Engineer: A tyrosine on a strand of the probable chorismate pyruvate-lyase from Alteromonadales offers its hydroxyl to an 85-residue minibinder.

The target sequence is MAQTAHLNPKLHEWLFDKSSLTARLSEDTTRFQVQVLREGIAKLAPHEQSFFATDTNMHSREVILICDGVPQVYARTLIPEETLAYADHQLAKLGATSLGAVLFQSPEMTRSDIEATYFNPDSALHTLSQQLGQPTQKRLWARRSIFKLATHPLMVAEYFLPAATAYK

The starting binder is MKKEIERIFEVANKQGANEEVIDNLFEALDDILDGKVTEEVVERYAESAEKLKRIILWAGLEDAEDIAKILDRVLKYAKEEYKKQ

Predicted complex (target, then binder):
């Protein structure tokens, strides 16, 4: 007999909410901050390779979303050079100031089904969490999906840190 | 083949949030175990298996590489059973 996934309903709701996670977090936050950890040219990990027609000339950006001084989400965005060029054109055309604004303001935006997974203790995510002052021995969860601006794909992965509201 | 499929069920059950992928994979595996191996079953299995491989590699599970090999062996078995029809 096959069993379906069993997950805390609140966590499930946060993982599969198709609205903007950034907007959702900032809505309930007095002081919302984005800390850039790393940005630049990146190579695809094996589990990322099937998302894109090519695995060369990728731009990545890694950030921490901080709500009232508390880190809640680590996010990694992978953008092919061709997608970045298209998004830059749309930024100018739409008068938008960020990629997030282009994604959620554009009528051409589509989003794939959300994939989710957990990470056991001793993962890199747990190491980052400890460095941010949030050590834990509990599983941590992440989600990712492919966004397309028209036909131009990008991947956004969002990892819920131990202090995230999704776990409370 | 039963043993290998049982391992896939075990790992898939632990990936609990990806309901559609798991349901599609389980349906295809049940059909393969029952000997009902149509072209549609092979295609649905292949698609679901690729998604599961991607997810377990992302999670960094200790035995992800072994499970990925098992998923590939089941695909090969299913293709061979389909060819016998």
């Amino acid at each position: 007999m096959a069993q379906t996934a069993h997950l805390n309903p609140k966590l499930h709701e946060w993982l599969f909410d198709k609205s903007s996670l950034t907007a959702r977090l900032s809505e309930d936050t007095t002081r919302f901050q984005v800390q850039v950890l790393r940005e630049g040219i990146a190579k695809l990990a094996p589990h990322e390779q099937s998302f894109f027609a090519t695995d060369t000339n990728m731009h990545s950006r890694e950030v921490i979303l901080i709500c009232d001084g508390v880190p809640q989400v680590y996010a990694r965005t992978l953008i092919p050079e061709e997608t970045l060029a298209y998004a830059d054109h749309q930024l100018a055309k739409l008068g938008a100031t960020s990629l997030g604004a282009v994604l959620f303001q554009s009528p051409e935006m589509t989003r794939s089904d959300i994939e989710a997974t957990y990470f056991n203790p001793d993962s890199a995510l747990h190491t980052l969490s400890q460095q941010l002052g949030q050590p834990t021995q509990k599983r941590l969860w992440a989600r990712r999906s492919i966004f397309k601006l028209a036909t131009h794909p990008l991947m956004v992965a969002e990892y819920f840190l131990p202090a995230a509201t999704a776990y409370k | 083949m039963k043993k290998e499929i049982e391992r896939i069920f075990e790992v898939a059950n632990k990936q609990g949030a990806n309901e559609e992928v798991i349901d599609n994979l389980f349906e295809a595996l049940d059909d393969i175990l029952d000997g009902k191996v149509t072209e549609e079953v092979v295609e649905r299995y292949a698609e679901s298996a690729e998604k599961l491989k991607r997810i377990i590699l992302w999670a960094g599970l200790e035995d992800a590489e072994d499970i990925a090999k098992i998923l590939d062996r089941v695909l090969k078995y299913a293709k061979e059973e389909y060819k016998k029809q």

How do they meet?

Analyst: That tyrosine, Y159, hydrogen-bonds to W58 on the binder's third helix, while the binder's first helix reaches the target strand around T117. Every structure and binding outcome here is computed, not measured.

Engineer: True or false: mutating the binder from R to H at position 54 changes predicted binding very little.

Analyst: False; predicted binding deteriorates. On helix 3, R54 lies against the target's H47 and F51, hydrogen-bonds to S50 and forms a salt bridge with E115, despite the like charge of R144 nearby. Histidine keeps only the S50 bond, probably because it is shorter and mostly uncharged.

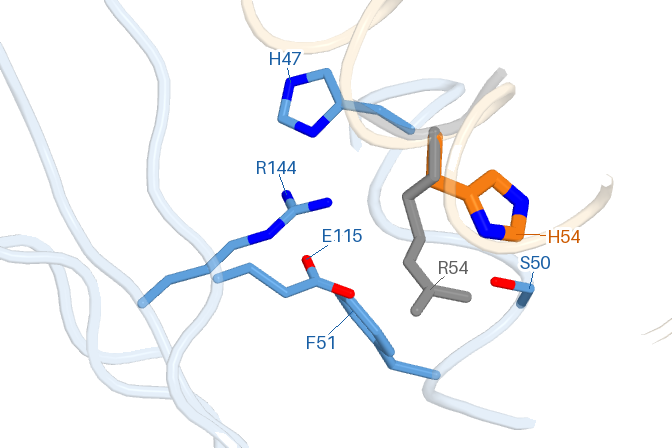
R to H at position 54 near the target's H47, S50, F51 and E115, with the old side chain gray, the new one orange and target residues blue. Only one of the repeated predictions is pictured each time, with dashes for its possible hydrogen bonds; the text goes by what most predictions agree on, which may be fewer bonds.

Engineer: Determine whether binding rises after N to V at position 18.

Analyst: No, it stays flat in the prediction. In the loop after helix 1, N18 grazes the target's I114 and A116, and valine grazes only A116, so little changes hands.

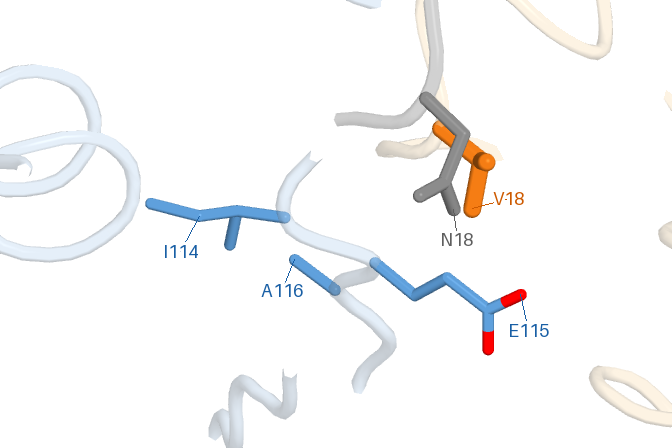
N to V at position 18, beside the target's I114, E115 and A116.

Engineer: Should F to I at position 26 be avoided?

Analyst: Not necessarily; it is predicted to be neutral. Neither side chain on helix 2 keeps steady contact with the target. The binder's E19 gains a hydrogen bond to the target's H12, without evident benefit.

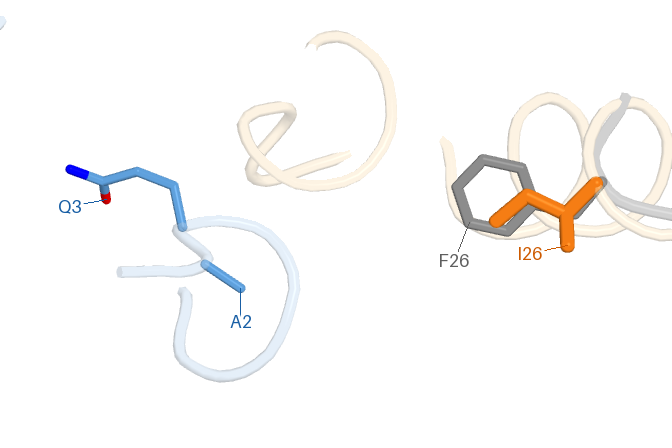
F to I at position 26, with the target's A2 and Q3.

Engineer: True or false: G to K at position 16 makes little difference.

Analyst: True, by the prediction. This loop glycine has no lasting target contact, and lysine only brushes the target's T4. The starting design remains the parent sequence.

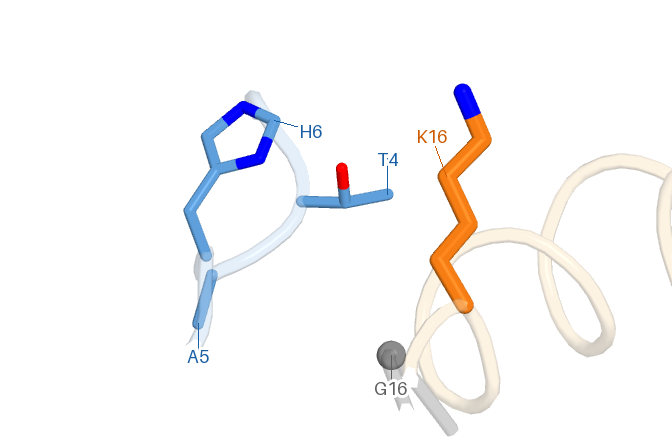
G to K at position 16, with the target's T4, A5 and H6.

Engineer: Does binding rise with K to V at position 14, Q to M at 15, E to Q at 50 and A to D at 59?

Analyst: No, predicted binding falls sharply, and the candidate has no reliable placement. In the parent sequence, K14 and E50 skim the target's Y118 and S50, respectively, while Q15 hydrogen-bonds to T117 and A59 rests against it. Aspartate may bring an unwelcome charge to that contact, but the mutations cannot be judged separately.

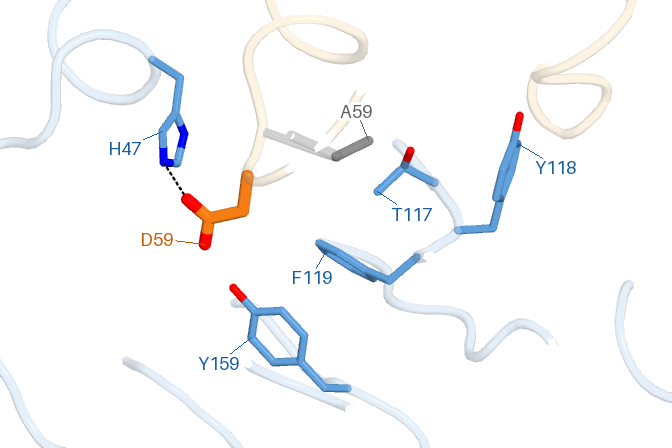
A to D at position 59, near the target's T117, F119 and Y159.

Engineer: Should we avoid combining A to I at position 17, E to S at 20, W to F at 58 and A to G at 59?

Analyst: Yes, expected binding drops steeply, leaving the pose uncertain. Binder W58 normally nestles among the target's H47, E115 to T117, F119, A142 to R144 and Y159. Phenylalanine is smaller and lacks the ring NH to bond with Y159, making it a plausible culprit. However, the candidate also alters A17 near A116, removes E20's like charge near D113 and takes away the A59 methyl against T117.

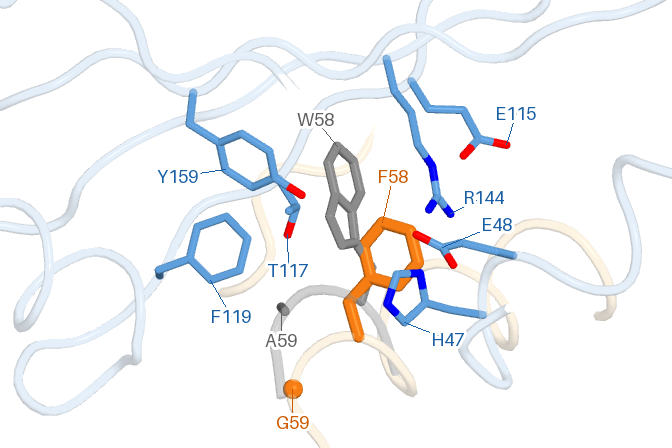
W to F at position 58 and A to G at 59, overlaid on the parent sequence's pose near the target's H47, T117, F119 and Y159.

Engineer: True or false: R to Y at position 54 leaves binding much as it is.

Analyst: False; modelled binding deteriorates severely, with no dependable pose. Tyrosine cannot replace arginine's salt bridge to the target's E115, and its rigid ring may fit poorly beside H47 and F51.

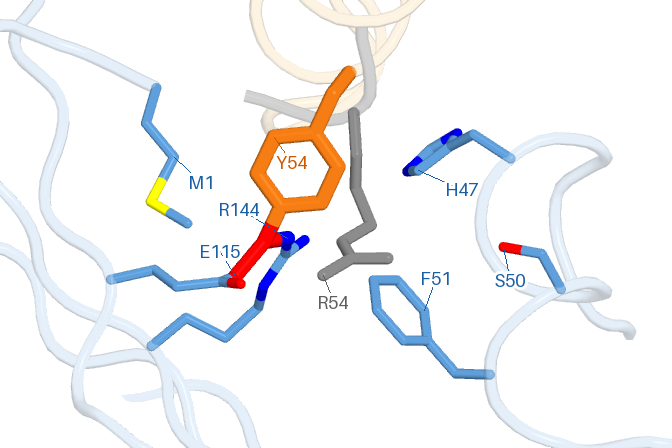
R to Y at position 54, near the target's H47, F51, E115 and R144.

Engineer: Determine whether binding rises with N to K at position 13, N to L at 18, F to W at 26 and R to Y at 54.

Analyst: No, it is predicted to fall heavily, again without a settled pose. The binder's N13, N18 and F26 have faint target contact at most. The tyrosine mutation causes such a loss alone, and the others do not rescue it.

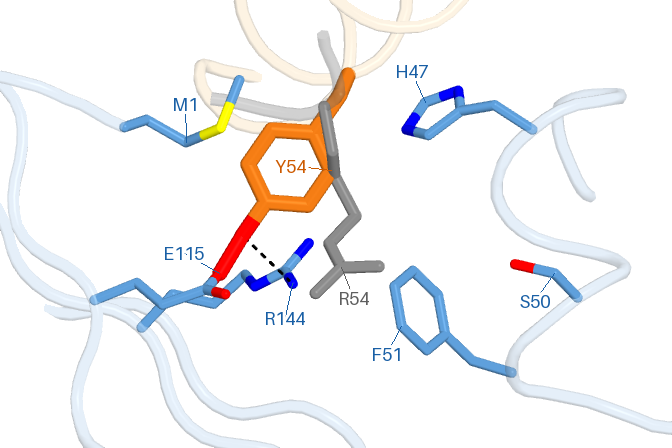
R to Y at position 54 in the combined candidate, with the target's H47, S50, F51 and E115.

Engineer: Should W to E at position 58 be avoided?

Analyst: Yes, predicted binding plunges and no convincing complex forms. Glutamate gives up the broad ring that contacts the target's H47, F119 and Y159. It probably also places a negative charge near E115, which the neighbouring R144 does not appear to offset.

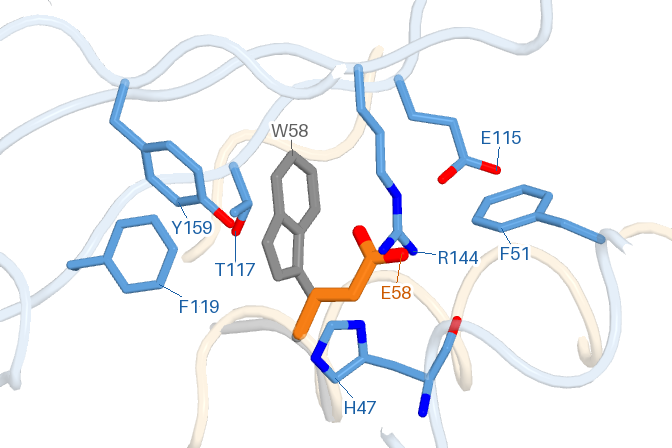
W to E at position 58, overlaid on the parent sequence's pose among the target's H47, E115, F119, R144 and Y159.

Engineer: True or false: R to V at position 54 hardly affects binding.

Analyst: False; computed binding is far weaker, and the placement is unreliable. Short, nonpolar valine can neither hydrogen-bond to the target's S50 nor pair with E115. Like histidine and tyrosine, it lacks arginine's combination of reach and charge, which likely explains all three losses.

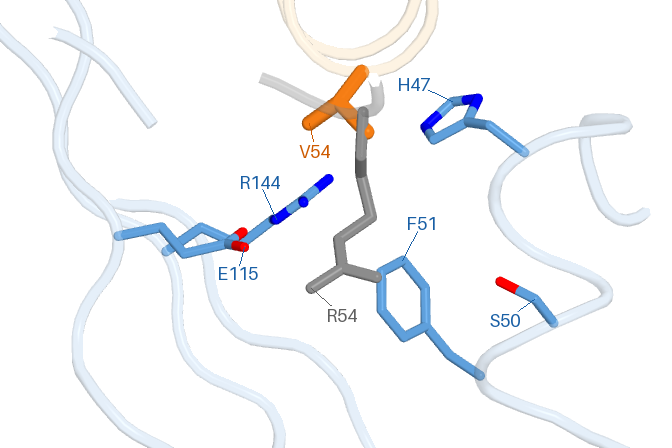
R to V at position 54, near the target's S50, F51 and E115.

Engineer: Does binding rise after A to I at position 17, E to D at 50, I to M at 55 and L to M at 57?

Analyst: No, it falls in the prediction. Binder I17 settles against the target's A116, T117 and W141, and F9 picks up A2. On helix 3, though, the methionines only graze E115 and H47, where I55 and L57 sit firmly, and D50 loses a faint touch on S50. That loosening may outweigh the gains.

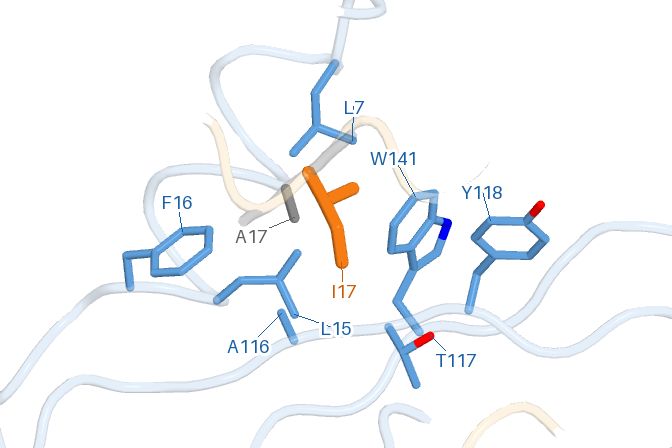
A to I at position 17, near the target's A116, T117 and W141.

Engineer: Should W to H at position 58 be avoided?

Analyst: Yes, binding is expected to drop greatly, with no trustworthy pose. Histidine retains an aromatic ring and an NH, but is probably too small to span the target's surface from H47 to Y159 as tryptophan does.

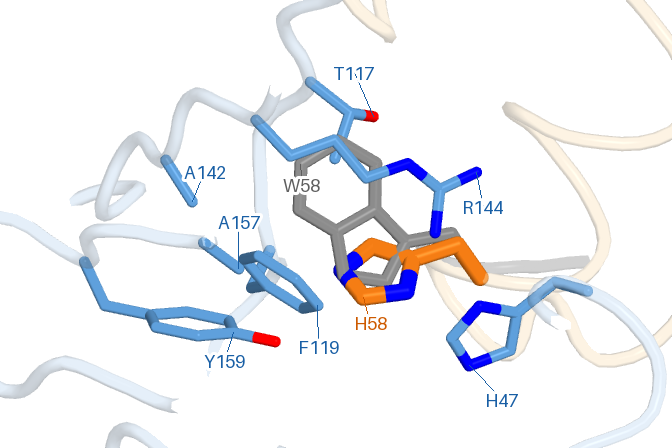
W to H at position 58, overlaid on the parent sequence's pose among the target's H47, F119, A142 and Y159.

Engineer: True or false: K to E at position 14 changes binding very little.

Analyst: False; predicted binding improves. On helix 1, lysine merely skims the target's Y118, whereas glutamate hydrogen-bonds to it, a likely source of the gain. This candidate becomes the parent sequence.

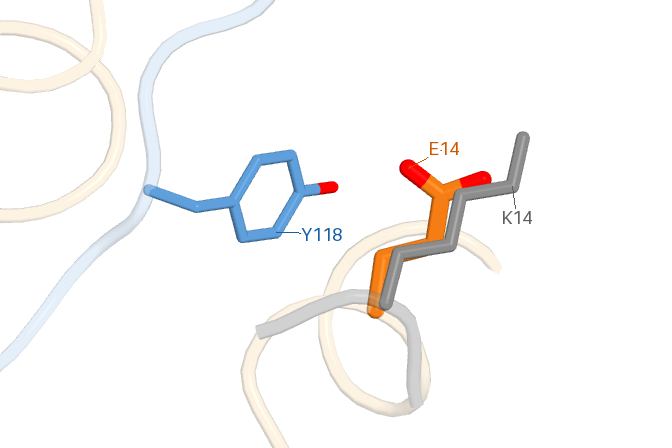
K to E at position 14, beside the target's Y118.

Engineer: Determine whether binding rises after A to I at position 17 alone.

Analyst: Yes, it rises in the prediction. The loop alanine now rests only on the target's W141, while isoleucine also reaches T4, L7, H12, F16 and A116. Covering this largely hydrophobic patch seems to outweigh losing the bond from binder E14 to Y118. The earlier losing combinations therefore say little against this isoleucine, which joins E14 in the parent sequence.

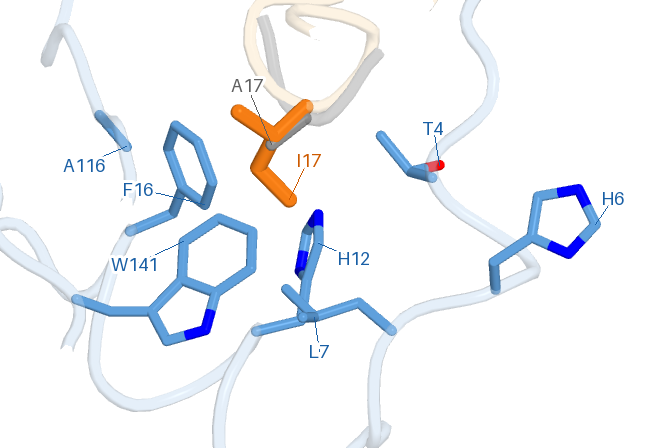
A to I at position 17, among the target's L7, H12, F16, A116 and W141.

Engineer: Should we avoid E to K at position 19, D to Y at 23, E to D at 50 and R to Q at 54 together?

Analyst: Yes, modelled binding drops sharply and the pose becomes doubtful. In the parent sequence, E19 on helix 2 hydrogen-bonds to the target's T4, while D23 and E50 make only glancing contacts. Glutamine cannot keep R54's salt bridge to E115, which fits the other losses at that position, though it is not isolated here.

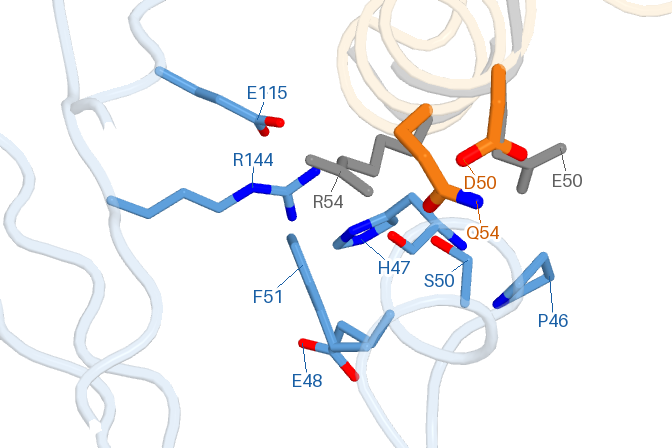
R to Q at position 54 and E to D at 50, overlaid on the parent sequence's pose near the target's H47, S50, F51 and E115.

Engineer: True or false: E to N at position 50 has little effect.

Analyst: False; predicted binding deteriorates. Both side chains just brush the target's S50, so the local contact does not explain it. Farther away, the binder's E14 and Q15 gain bonds to Y118, but I17 leaves L7 and F16, and N18 loses a hydrogen bond to the A116 backbone. The cost may lie in that shift.

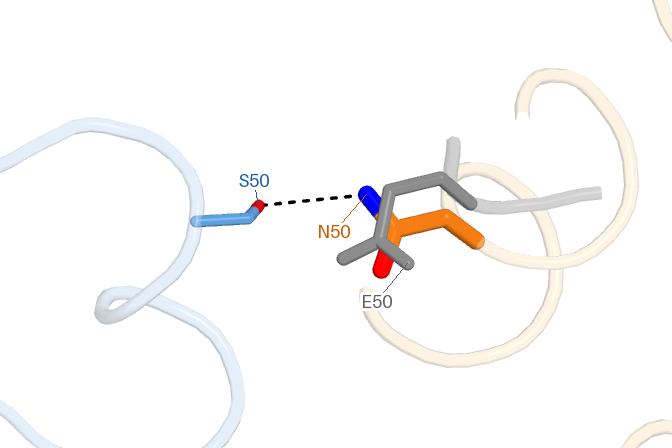
E to N at position 50, beside the target's S50.

Engineer: Does binding rise with E to K at position 14, Q to F at 15, G to S at 16 and L to V at 57?

Analyst: Yes, predicted binding rises. Binder F15 trades glutamine's hydrogen bond to the target's T117 for packing against Y118, a natural aromatic partner. The restored K14 skims Y118, S16 grazes A5, and V57 still sits on H47. Binder R54 loses a backbone bond with R144, and A59 leaves T117. The new ring may drive the gain, but only the set is compared, and all four mutations enter the parent sequence.

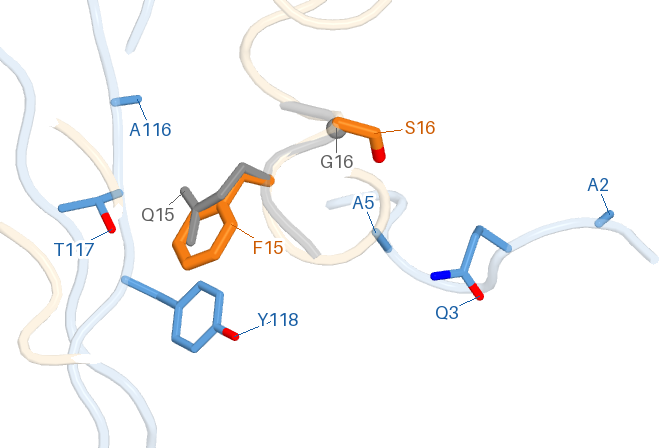
Q to F at position 15 and G to S at 16, near the target's A5, T117 and Y118.

Engineer: Should N to Q at position 18 be avoided?

Analyst: Yes, predicted binding drops greatly. Glutamine keeps asparagine's hydrogen bond to the target's A116 backbone and even adds packing on E115, so the contacts do not account for the loss. The parent sequence keeps N18.

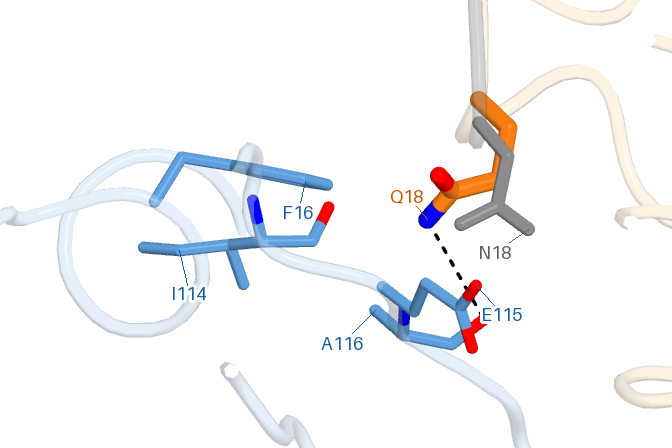
N to Q at position 18, near the target's I114, E115 and A116.

Engineer: Which design comes out best overall?

Analyst: The one with F15, S16, I17 and V57, and position 14 back to lysine. It is predicted to bind far better than the start, with a confidently modelled interface.

Its sequence is MKKEIERIFEVANKFSINEEVIDNLFEALDDILDGKVTEEVVERYAESAEKLKRIIVWAGLEDAEDIAKILDRVLKYAKEEYKKQ

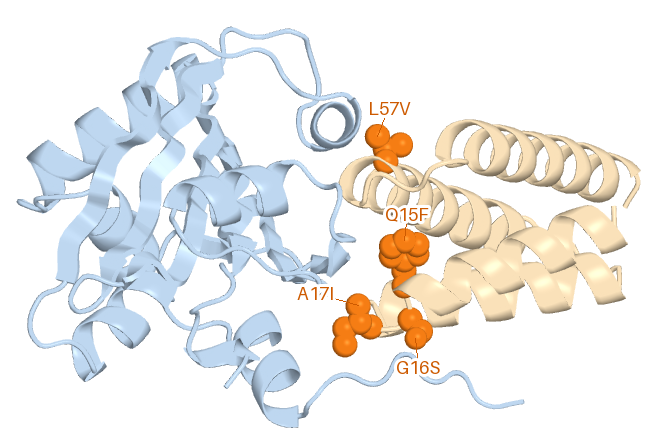
The final complex, with the target pale blue, the binder pale orange and side chains that differ from the start as orange spheres.

Engineer: What does this target want from a binder?

Analyst: The predictions favor two anchors on helix 3: tryptophan at 58, filling the space by the target's H47, F119 and Y159, and arginine at 54, reaching S50 and E115. Beside them, branched hydrophobic residues at 55 and 57 rest on E115 and H47. In the binder's loop, they favor isoleucine at 17 against L7, H12, F16 and A116, and asparagine at 18 bonded to the A116 backbone. Phenylalanine at 15 appears to suit Y118, though its support comes only from a combination.

They disfavor every replacement tried for either anchor, along with asparagine at 50 and glutamine at 18, even though valine at 18 is tolerated in the starting design.